Editing a nanobody against thiamine diphosphokinase

The surface covered by this nanobody is an exposed strand of thiamine diphosphokinase from Thermotogae, together with the turn leading into it and the helices on either side. All structures and binding effects described here are computational estimates that experiments have yet to confirm.

Target sequence: MDVIVAADSGAEKLRELERPPEILVGDMDSISPATLEWCRKSGTQILIFPPEKDDTDTTLAIKILYERGALEVDIFGASGRREDHFLATLFSIYGADANMKLLITEENFQAGLIRSDSRTIMEAIEGETWSFLPFGSGLPVVTLEGFKYPLEGQTLDYTRPLGVSNVATGSLVKVMCRGGALLYFRWLKEF

Starting nanobody: EVQLVESGGGLVQPGGSLRLSCAASGRTPRLSAMAWFRQAPGQEREFVAGIYLYGDQTLYADSVRGRFTNSRDNSKNTLYLQMNSLRAEDTAVYYCAASQIYDGNGRITPEQMDYWGQGTLVTVSS

Co-folded model of the target and the binder:
Amino acid sequence: MDVIVAADSGAEKLRELERPPEILVGDMDSISPATLEWCRKSGTQILIFPPEKDDTDTTLAIKILYERGALEVDIFGASGRREDHFLATLFSIYGADANMKLLITEENFQAGLIRSDSRTIMEAIEGETWSFLPFGSGLPVVTLEGFKYPLEGQTLDYTRPLGVSNVATGSLVKVMCRGGALLYFRWLKEF
Amino acid sequence: EVQLVESGGGLVQPGGSLRLSCAASGRTPRLSAMAWFRQAPGQEREFVAGIYLYGDQTLYADSVRGRFTNSRDNSKNTLYLQMNSLRAEDTAVYYCAASQIYDGNGRITPEQMDYWGQGTLVTVSS
Repeated sequence: MDVIVAADSGAEKLRELERPPEILVGDMDSISPATLEWCRKSGTQILIFPPEKDDTDTTLAIKILYERGALEVDIFGASGRREDHFLATLFSIYGADANMKLLITEENFQAGLIRSDSRTIMEAIEGETWSFLPFGSGLPVVTLEGFKYPLEGQTLDYTRPLGVSNVATGSLVKVMCRGGALLYFRWLKEF
Repeated sequence: EVQLVESGGGLVQPGGSLRLSCAASGRTPRLSAMAWFRQAPGQEREFVAGIYLYGDQTLYADSVRGRFTNSRDNSKNTLYLQMNSLRAEDTAVYYCAASQIYDGNGRITPEQMDYWGQGTLVTVSS
């Protein structure tokens, strides 16, 4: 079940797309009153956490959704402000329960995690730029299919970005990963 | 659409007790707070007691603290207000309200409420 979380002004894009989030999280200082009201009328749960807490707002929202049985979550508004907050969100995705599939969706890219010992098939559009980076513990052994620069059983380490700036060659891409996790970025075609 | 139904109002003597209940029903978004407000003739609605449904934090107006107790049945989205040591100034129509907003800073206001019940009259008189 796909569930949408909006962080702060990420709800503005969701309003343009007419895709109401299940949860809107943050302090609400960067969201227009009209978008906030739209969320309320659409049934969105709005969570304003106190500033003195151990977890980020996005992490708390993910935990709540896991407790409710959500397995596939799309997060809007994770990037675009501070790069350290975006990186913290990526760490939260890595730390989330392995049964959850968490996708970051922004205007010009999508990002997500491919966990160790997995085989993943994802939608693509021919010509899209994709990057794959090792993430977390271990060094992943990676096979990439459906790309201009395929990999077969290739170890990716942090010092050599062999998976960066690949190009999708069709409508599906396949990624196999062993011994470590991968962070992927899918850069959407400009329109 | 959420429907809130209050019950338990009535006539009671000063010093007596009364228990109000509020049931939420219908096609509902996930609620984050429920609260009681009251309105005496010629007065504005005033906050009485509330509860955040995330974390179960309860809040009380100073005028009722120690005399009124909130509780809820988590399985039914039902809010209860136990009113003890009732006074003449507690006479009012009591409204149940609910909100999709969780505000961890402990604020419950009428402007935050997304849904309102029709009210139940409580009369405290000798």

Residues are numbered sequentially along each chain, not by an antibody scheme. The target strand runs from Gln45 to Phe49, with Arg40 on one flanking helix and Leu60, Ile64 and Arg68 on the other. The binder's CDR3 loop pairs with the strand and reaches Arg40, while CDR1 sits by Gln45 and CDR2 by Ile64. Each design is made from, and compared with, the best so far, called the incumbent.

1. The predicted outcome of Leu31 to Asn with Gly104 to Ile is a large loss of engagement. In the incumbent, CDR1's Leu31 only grazes target Gln45, while CDR3's Gly104 forms a backbone hydrogen bond with target Ile48. The edited binder has no reliable placement. A branched side chain may disturb the pairing at 104, but either edit could be responsible.

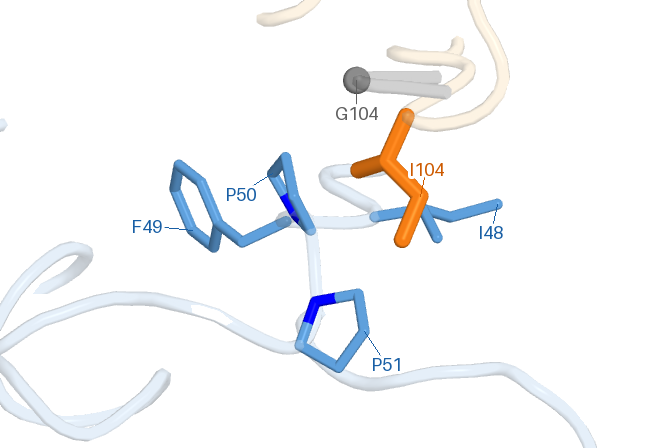
Gly104 to Ile, laid onto the earlier pose near target Ile48, Phe49, Pro50 and Pro51, with the old side chain gray, the new one orange and target residues blue. These views use one predicted model apiece and draw its polar contacts as dashes; some don't hold up in repeat predictions, and the text doesn't count them.

2. With Tyr54 to Leu and Asn105 to Pro installed, the binder is predicted to be far inferior. Tyr54 in CDR2 rests against target Ile64, and Asn105 in CDR3 brushes Ile48, Pro50 and Pro51. After the edits, no convincing complex emerges. Proline restricts the backbone and could distort the pairing at neighboring Gly104, although its effect is not separated from that of Leu54.

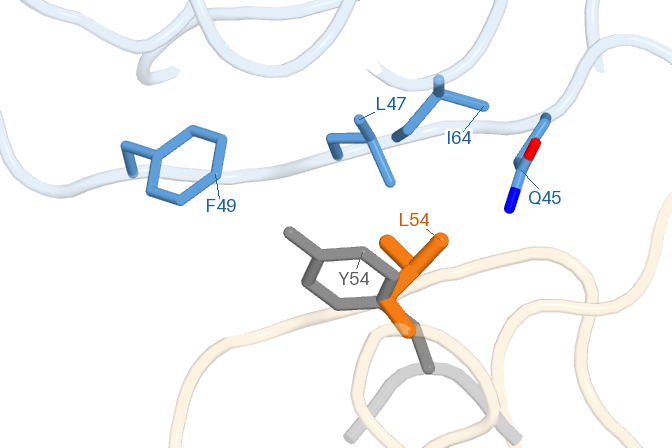
Tyr54 to Leu, with target Gln45, Leu47, Phe49 and Ile64.

3. Here Pro29 to Ser and Gln57 to Ser are examined. Predicted binding is enhanced, and this design becomes the incumbent. Pro29 in CDR1 has no steady contact, whereas the backbone of Ser29 hydrogen bonds to target Arg68. Position 57 in CDR2 makes no lasting contact either way. Elsewhere, binder Tyr102 gains contact with target Leu60, and binder Arg30 stops leaning on Gln45. CDR1 may have settled differently, but the credit belongs to the pair.

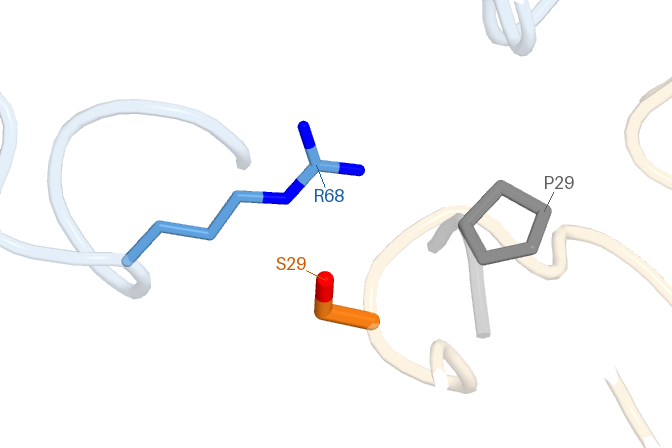
Pro29 to Ser near target Arg68, with the old binder laid onto the new pose.

4. Predicted binding after Gln100 to Glu and Gly104 to Phe is much weaker. Gln100 in CDR3 lies against target Gly43, hydrogen bonds to the backbone of Thr44 and pairs main chains with Ile46. The variant cannot be placed with confidence. Glutamate cannot donate a side-chain hydrogen bond to a backbone carbonyl, and phenylalanine adds bulk at the Ile48 pairing, so both edits are suspect.

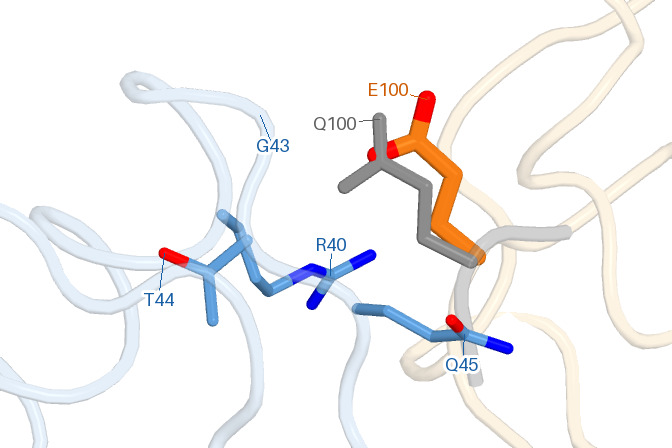
Gln100 to Glu, with target Arg40, Gly43, Thr44 and Gln45.

5. Under Tyr54 to Glu and Asn105 to Tyr, the modelled complex stays about as strong as before, so the incumbent stands. Glu54 keeps the hydrogen bond that Tyr54 now makes to target Gln45 but gives up contact with Ile64. Tyr105 lies against Pro50, as the asparagine does, and also reaches Ile48. The lost and gained nonpolar contacts may offset each other.

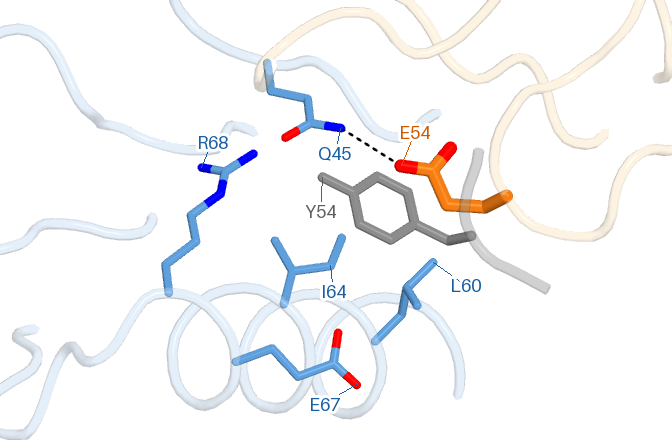
Tyr54 to Glu, with target Gln45, Leu60, Ile64, Glu67 and Arg68.

6. The predicted outcome of Tyr54 to Ile is an improvement, and Ile54 joins the incumbent. The tyrosine's contacts with target Gln45 and Ile64 give way to contact with Leu60, which binder Tyr102 no longer touches. This edit comes alone, so the gain is its own. A compact hydrocarbon side chain plausibly suits this nonpolar part of the helix. Leucine is similar, which shifts suspicion in design 2 toward Pro105.

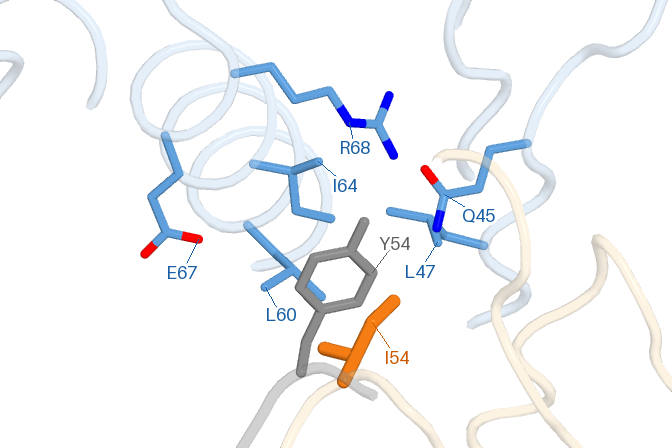
Tyr54 to Ile, with target Gln45, Leu47, Leu60, Ile64, Glu67 and Arg68.

7. With Leu31 to Gly and Gly104 to Leu installed, the binder is expected to be greatly inferior. Leu31 has only a marginal contact with target Gln45 to lose, while Gly104 pairs with Ile48. No dependable binding mode is found. Isoleucine, phenylalanine and leucine at 104 all accompany this result, suggesting a need for glycine's small size or backbone freedom, though each comes with a second edit.

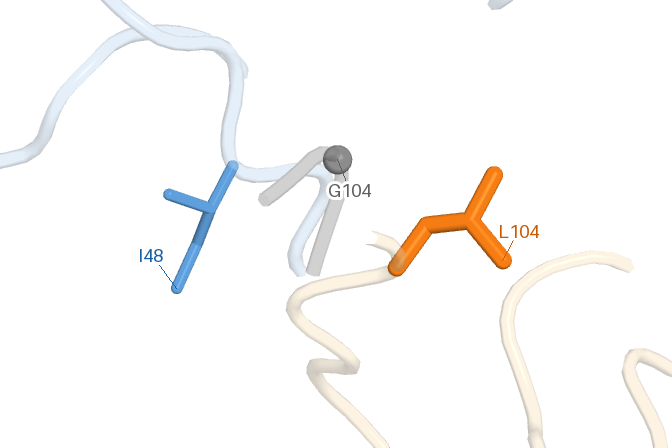
Gly104 to Leu near target Ile48, with the variant laid onto the earlier pose.

8. Here Arg27 to Tyr and Asp114 to Ile are examined. Predicted binding is diminished. In CDR1, position 27 loses a faint contact with target Ser42. In CDR3, the salt bridge from Asp114 to target Arg40 is gone, since isoleucine has no charge to offer. Binder Gln112 also loses its backbone hydrogen bond to Arg40, and Gln100 shifts from Gly43 and Thr44 toward Gln45. Loss of the charge pair is the likelier cause.

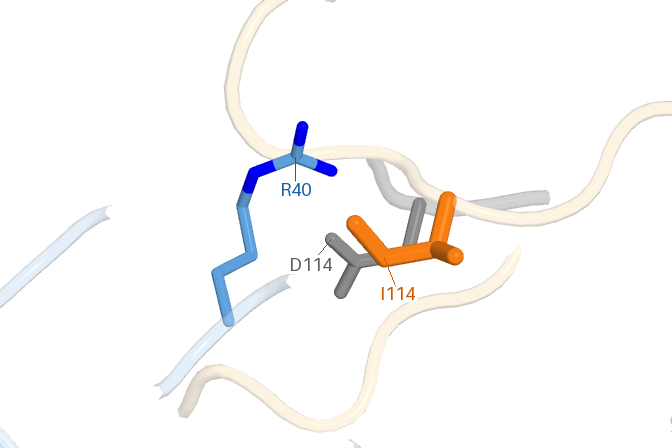
Asp114 to Ile, with target Arg40.

9. Modelled binding after Ser29 to Pro and Met113 to Glu is far weaker. The contacts at these positions do not explain it: the restored Pro29 keeps the backbone hydrogen bond to target Arg68, and residue 113 in CDR3 only skims Arg40 before and after. The bond to Arg68 evidently does not require serine. Methionine may help support CDR3 from within, but that is conjecture.

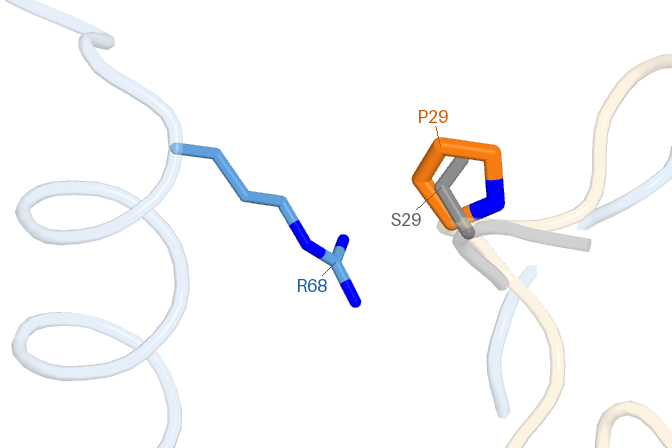
Ser29 to Pro, with target Arg68.

10. With Gly55 to Leu, the complex is predicted to hold about as before, and the edit is not kept. Gly55 in CDR2 has no steady contact, while Leu55 reaches target Leu60. The chemistry matches, but binder Ile54 already covers that leucine, so more hydrocarbon may add little.

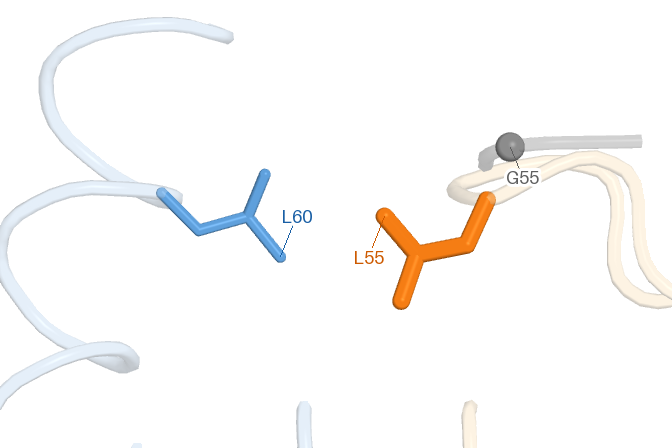
Gly55 to Leu, with target Leu60.

11. The computed outcome of Leu31 to Tyr with Met113 to Trp is a large loss of engagement. The original side chains are only in glancing contact with target Gln45 and Arg40, respectively, yet the variant has no trustworthy fit to the target. These bulky rings may upset the binder's own loops, an inference the interface contacts cannot settle.

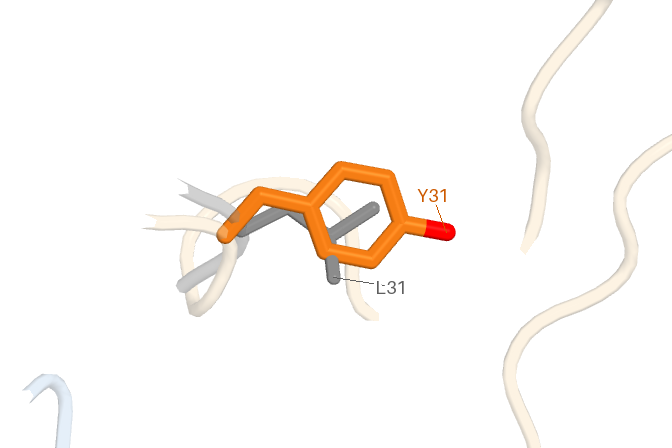
Leu31 to Tyr, with no target residue close enough to be drawn.

12. With Arg27 to Trp and Gln100 to Leu installed, the binder is predicted to be roughly equivalent, and neither edit is kept. Trp27 gives up the slight contact with target Ser42. Leu100 loses glutamine's hydrogen bonds to the backbone of Arg40 and Thr44, but nestles against Gly43 and Thr44 and preserves the pairing with Ile46. Close packing may compensate for the missing polar bonds. The apparent tolerance of an aromatic at 27 also points toward Ile114 in design 8.

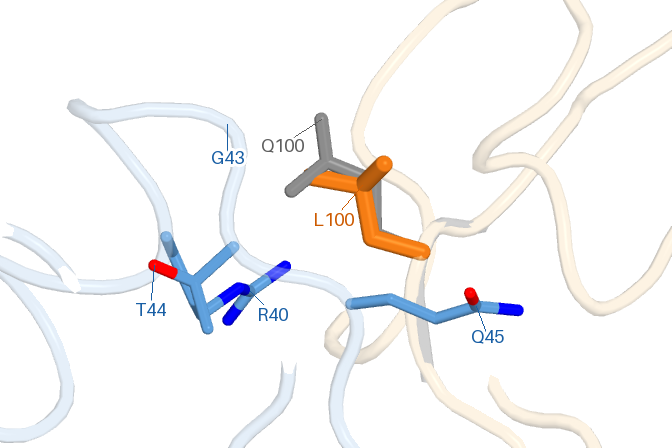
Gln100 to Leu, with target Arg40, Gly43, Thr44 and Gln45.

13. Here Ser32 to Tyr and Ile54 to Ser are examined. Predicted binding is sharply diminished. Ser32 in CDR1 hydrogen bonds to target Gln45, and Ile54 covers Leu60. With both replaced, the binder's position becomes uncertain. Tyrosine may be too large for the serine's place, and serine offers Leu60 little nonpolar surface, but the two effects cannot be told apart.

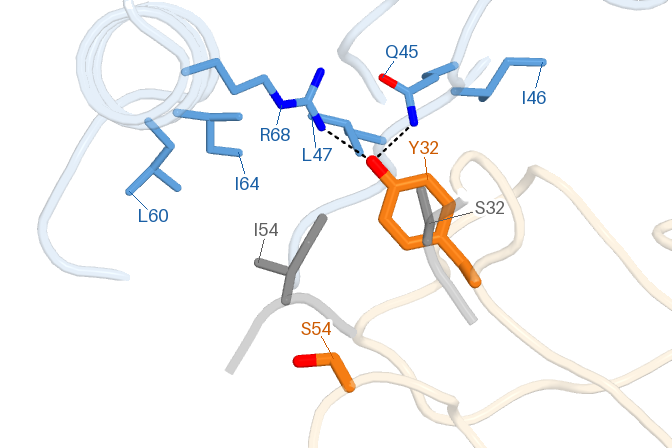
Ser32 to Tyr and Ile54 to Ser, with target Gln45, Ile46, Leu47, Leu60, Ile64 and Arg68.

14. Predicted binding after Arg30 to Gln is about the same, so Arg30 stays. In the incumbent, this CDR1 arginine forms a salt bridge with target Glu22, hydrogen bonds to the backbone of Gly43 and lies against that glycine. Glutamine retains only the packing. The polar bonds apparently contribute little, perhaps because water competes for them.

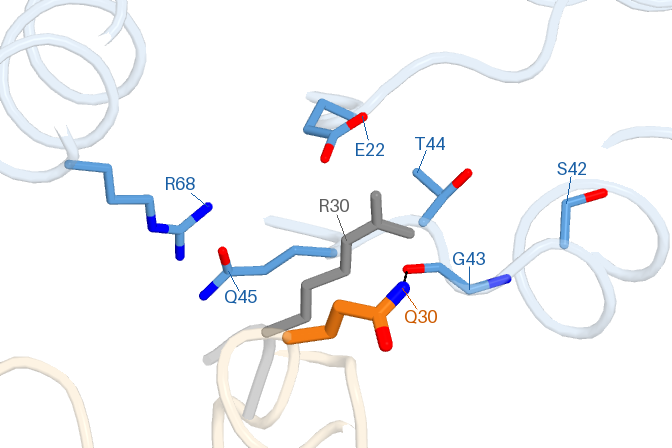
Arg30 to Gln, with target Glu22, Ser42, Gly43, Thr44, Gln45 and Arg68.

15. Owing to Leu31 to Pro, the modelled complex weakens. The light contact with target Gln45 disappears, and the neighbors suffer too: binder Ser29 loses its bond to Arg68, and Arg30 its bonds to Glu22 and Gly43. Since those Arg30 bonds appear dispensable, a broader change in CDR1 is the likelier explanation. A shaping role for Leu31 would also fit the results with asparagine, glycine and tyrosine there.

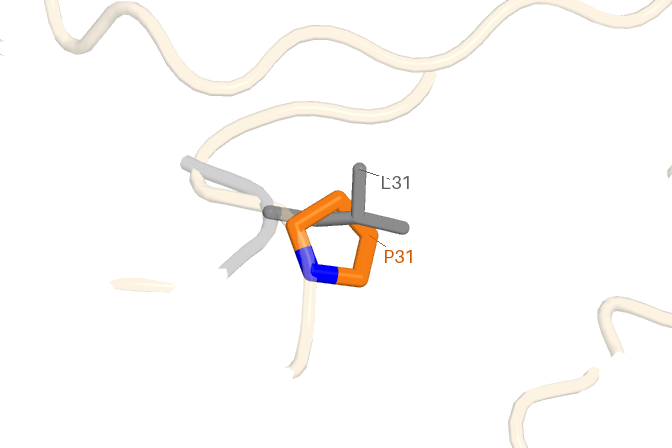
Leu31 to Pro, with no target residue near enough to be shown.

16. The predicted outcome of Ser32 to Asp with Asp114 to Glu is a large loss of engagement. Ser32 hydrogen bonds to target Gln45 and Asp114 forms the salt bridge with Arg40, but the variant yields no credible arrangement. Aspartate brings a charge close to the strand, while glutamate keeps the charge at 114 but lengthens its reach. Either could spoil a close fit.

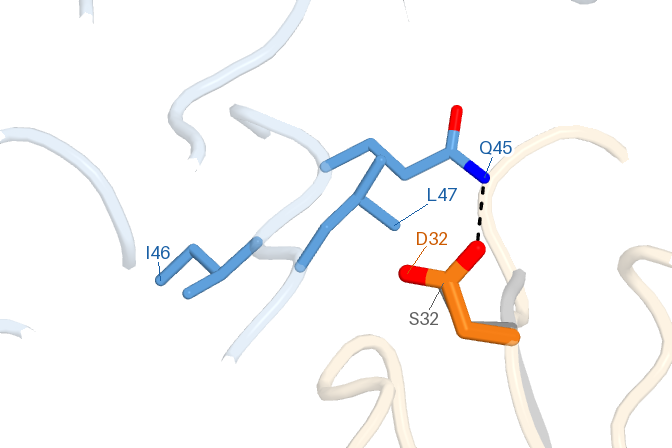
Ser32 to Asp, with target Gln45, Ile46 and Leu47.

17. With Ser29 to Asp and Gln100 to Arg installed, the binder is predicted to be superior, and both edits enter the incumbent. Asp29 keeps the backbone bond to target Arg68, though it sits near the like charge of Glu22. Arg100 preserves the glutamine's contacts, adds a hydrogen bond to the backbone of Gly43 and also lies against Thr44. Its long, donor-rich side chain suits the carbonyls exposed where a helix ends, making it the probable, though not isolated, source of the gain.

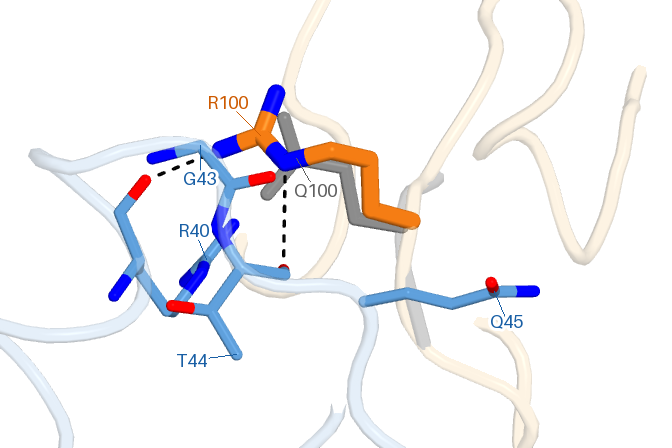
Gln100 to Arg, with target Arg40, Gly43, Thr44 and Gln45.

18. Here Arg100 to Thr is examined. Predicted binding is greatly diminished, so Arg100 stays. Threonine retains the pairing with target Ile46 and a hydrogen bond to the backbone of Thr44, but loses the bonds to Arg40 and Gly43 and the packing against the turn. This single edit shows that the side chain matters. Threonine is probably too short to cover a surface that arginine, glutamine and leucine all reach.

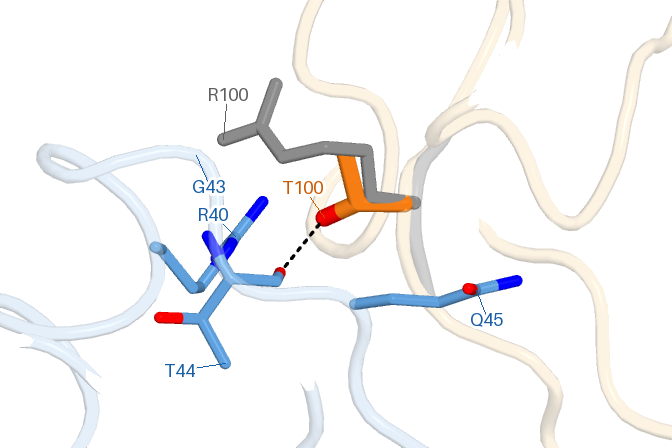
Arg100 to Thr, with target Arg40, Gly43, Thr44 and Gln45.

The best overall is design 17, which differs from the start by Pro29 to Asp, Tyr54 to Ile, Gln57 to Ser and Gln100 to Arg. It is predicted to bind far better than the starting nanobody, with moderate confidence in the modelled interface.

Final nanobody: EVQLVESGGGLVQPGGSLRLSCAASGRTDRLSAMAWFRQAPGQEREFVAGIYLIGDSTLYADSVRGRFTNSRDNSKNTLYLQMNSLRAEDTAVYYCAASRIYDGNGRITPEQMDYWGQGTLVTVSS

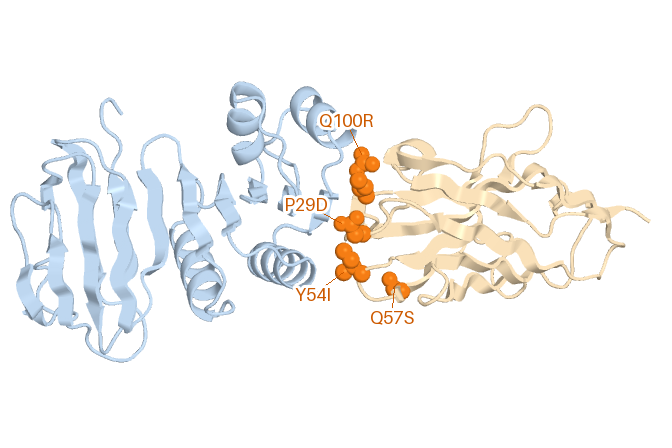
The whole final complex, with the target pale blue, the binder pale orange and the side chains that differ from the start as orange spheres.

The predictions favor a binder whose CDR3 pairs with the target strand at Ile46 and Ile48 through residues 100, 102 and 104. Binder Ile101 and Tyr102, never edited here, supply nonpolar cover from Ile46 to Phe49. Position 100 does best with a long hydrogen-bond donor, arginine, against the backbone of target Arg40, Gly43 and Thr44. Aspartate at 114 suits the charge of Arg40, and a small serine at 32 suits Gln45. Isoleucine is favored at 54, although its contact with Leu60 is not a steady feature of the final model. Position 29 meets Arg68 through its backbone, with no side chain shown to be essential.

The predictions argue against threonine at 100 and proline at 31. Less firmly, because the edits come in pairs, they discourage bulk at 104, proline at 105 and replacement of Ser32, Met113 or Asp114. Neither extra hydrocarbon at 55 nor the salt bridge to target Glu22 brings a clear predicted benefit.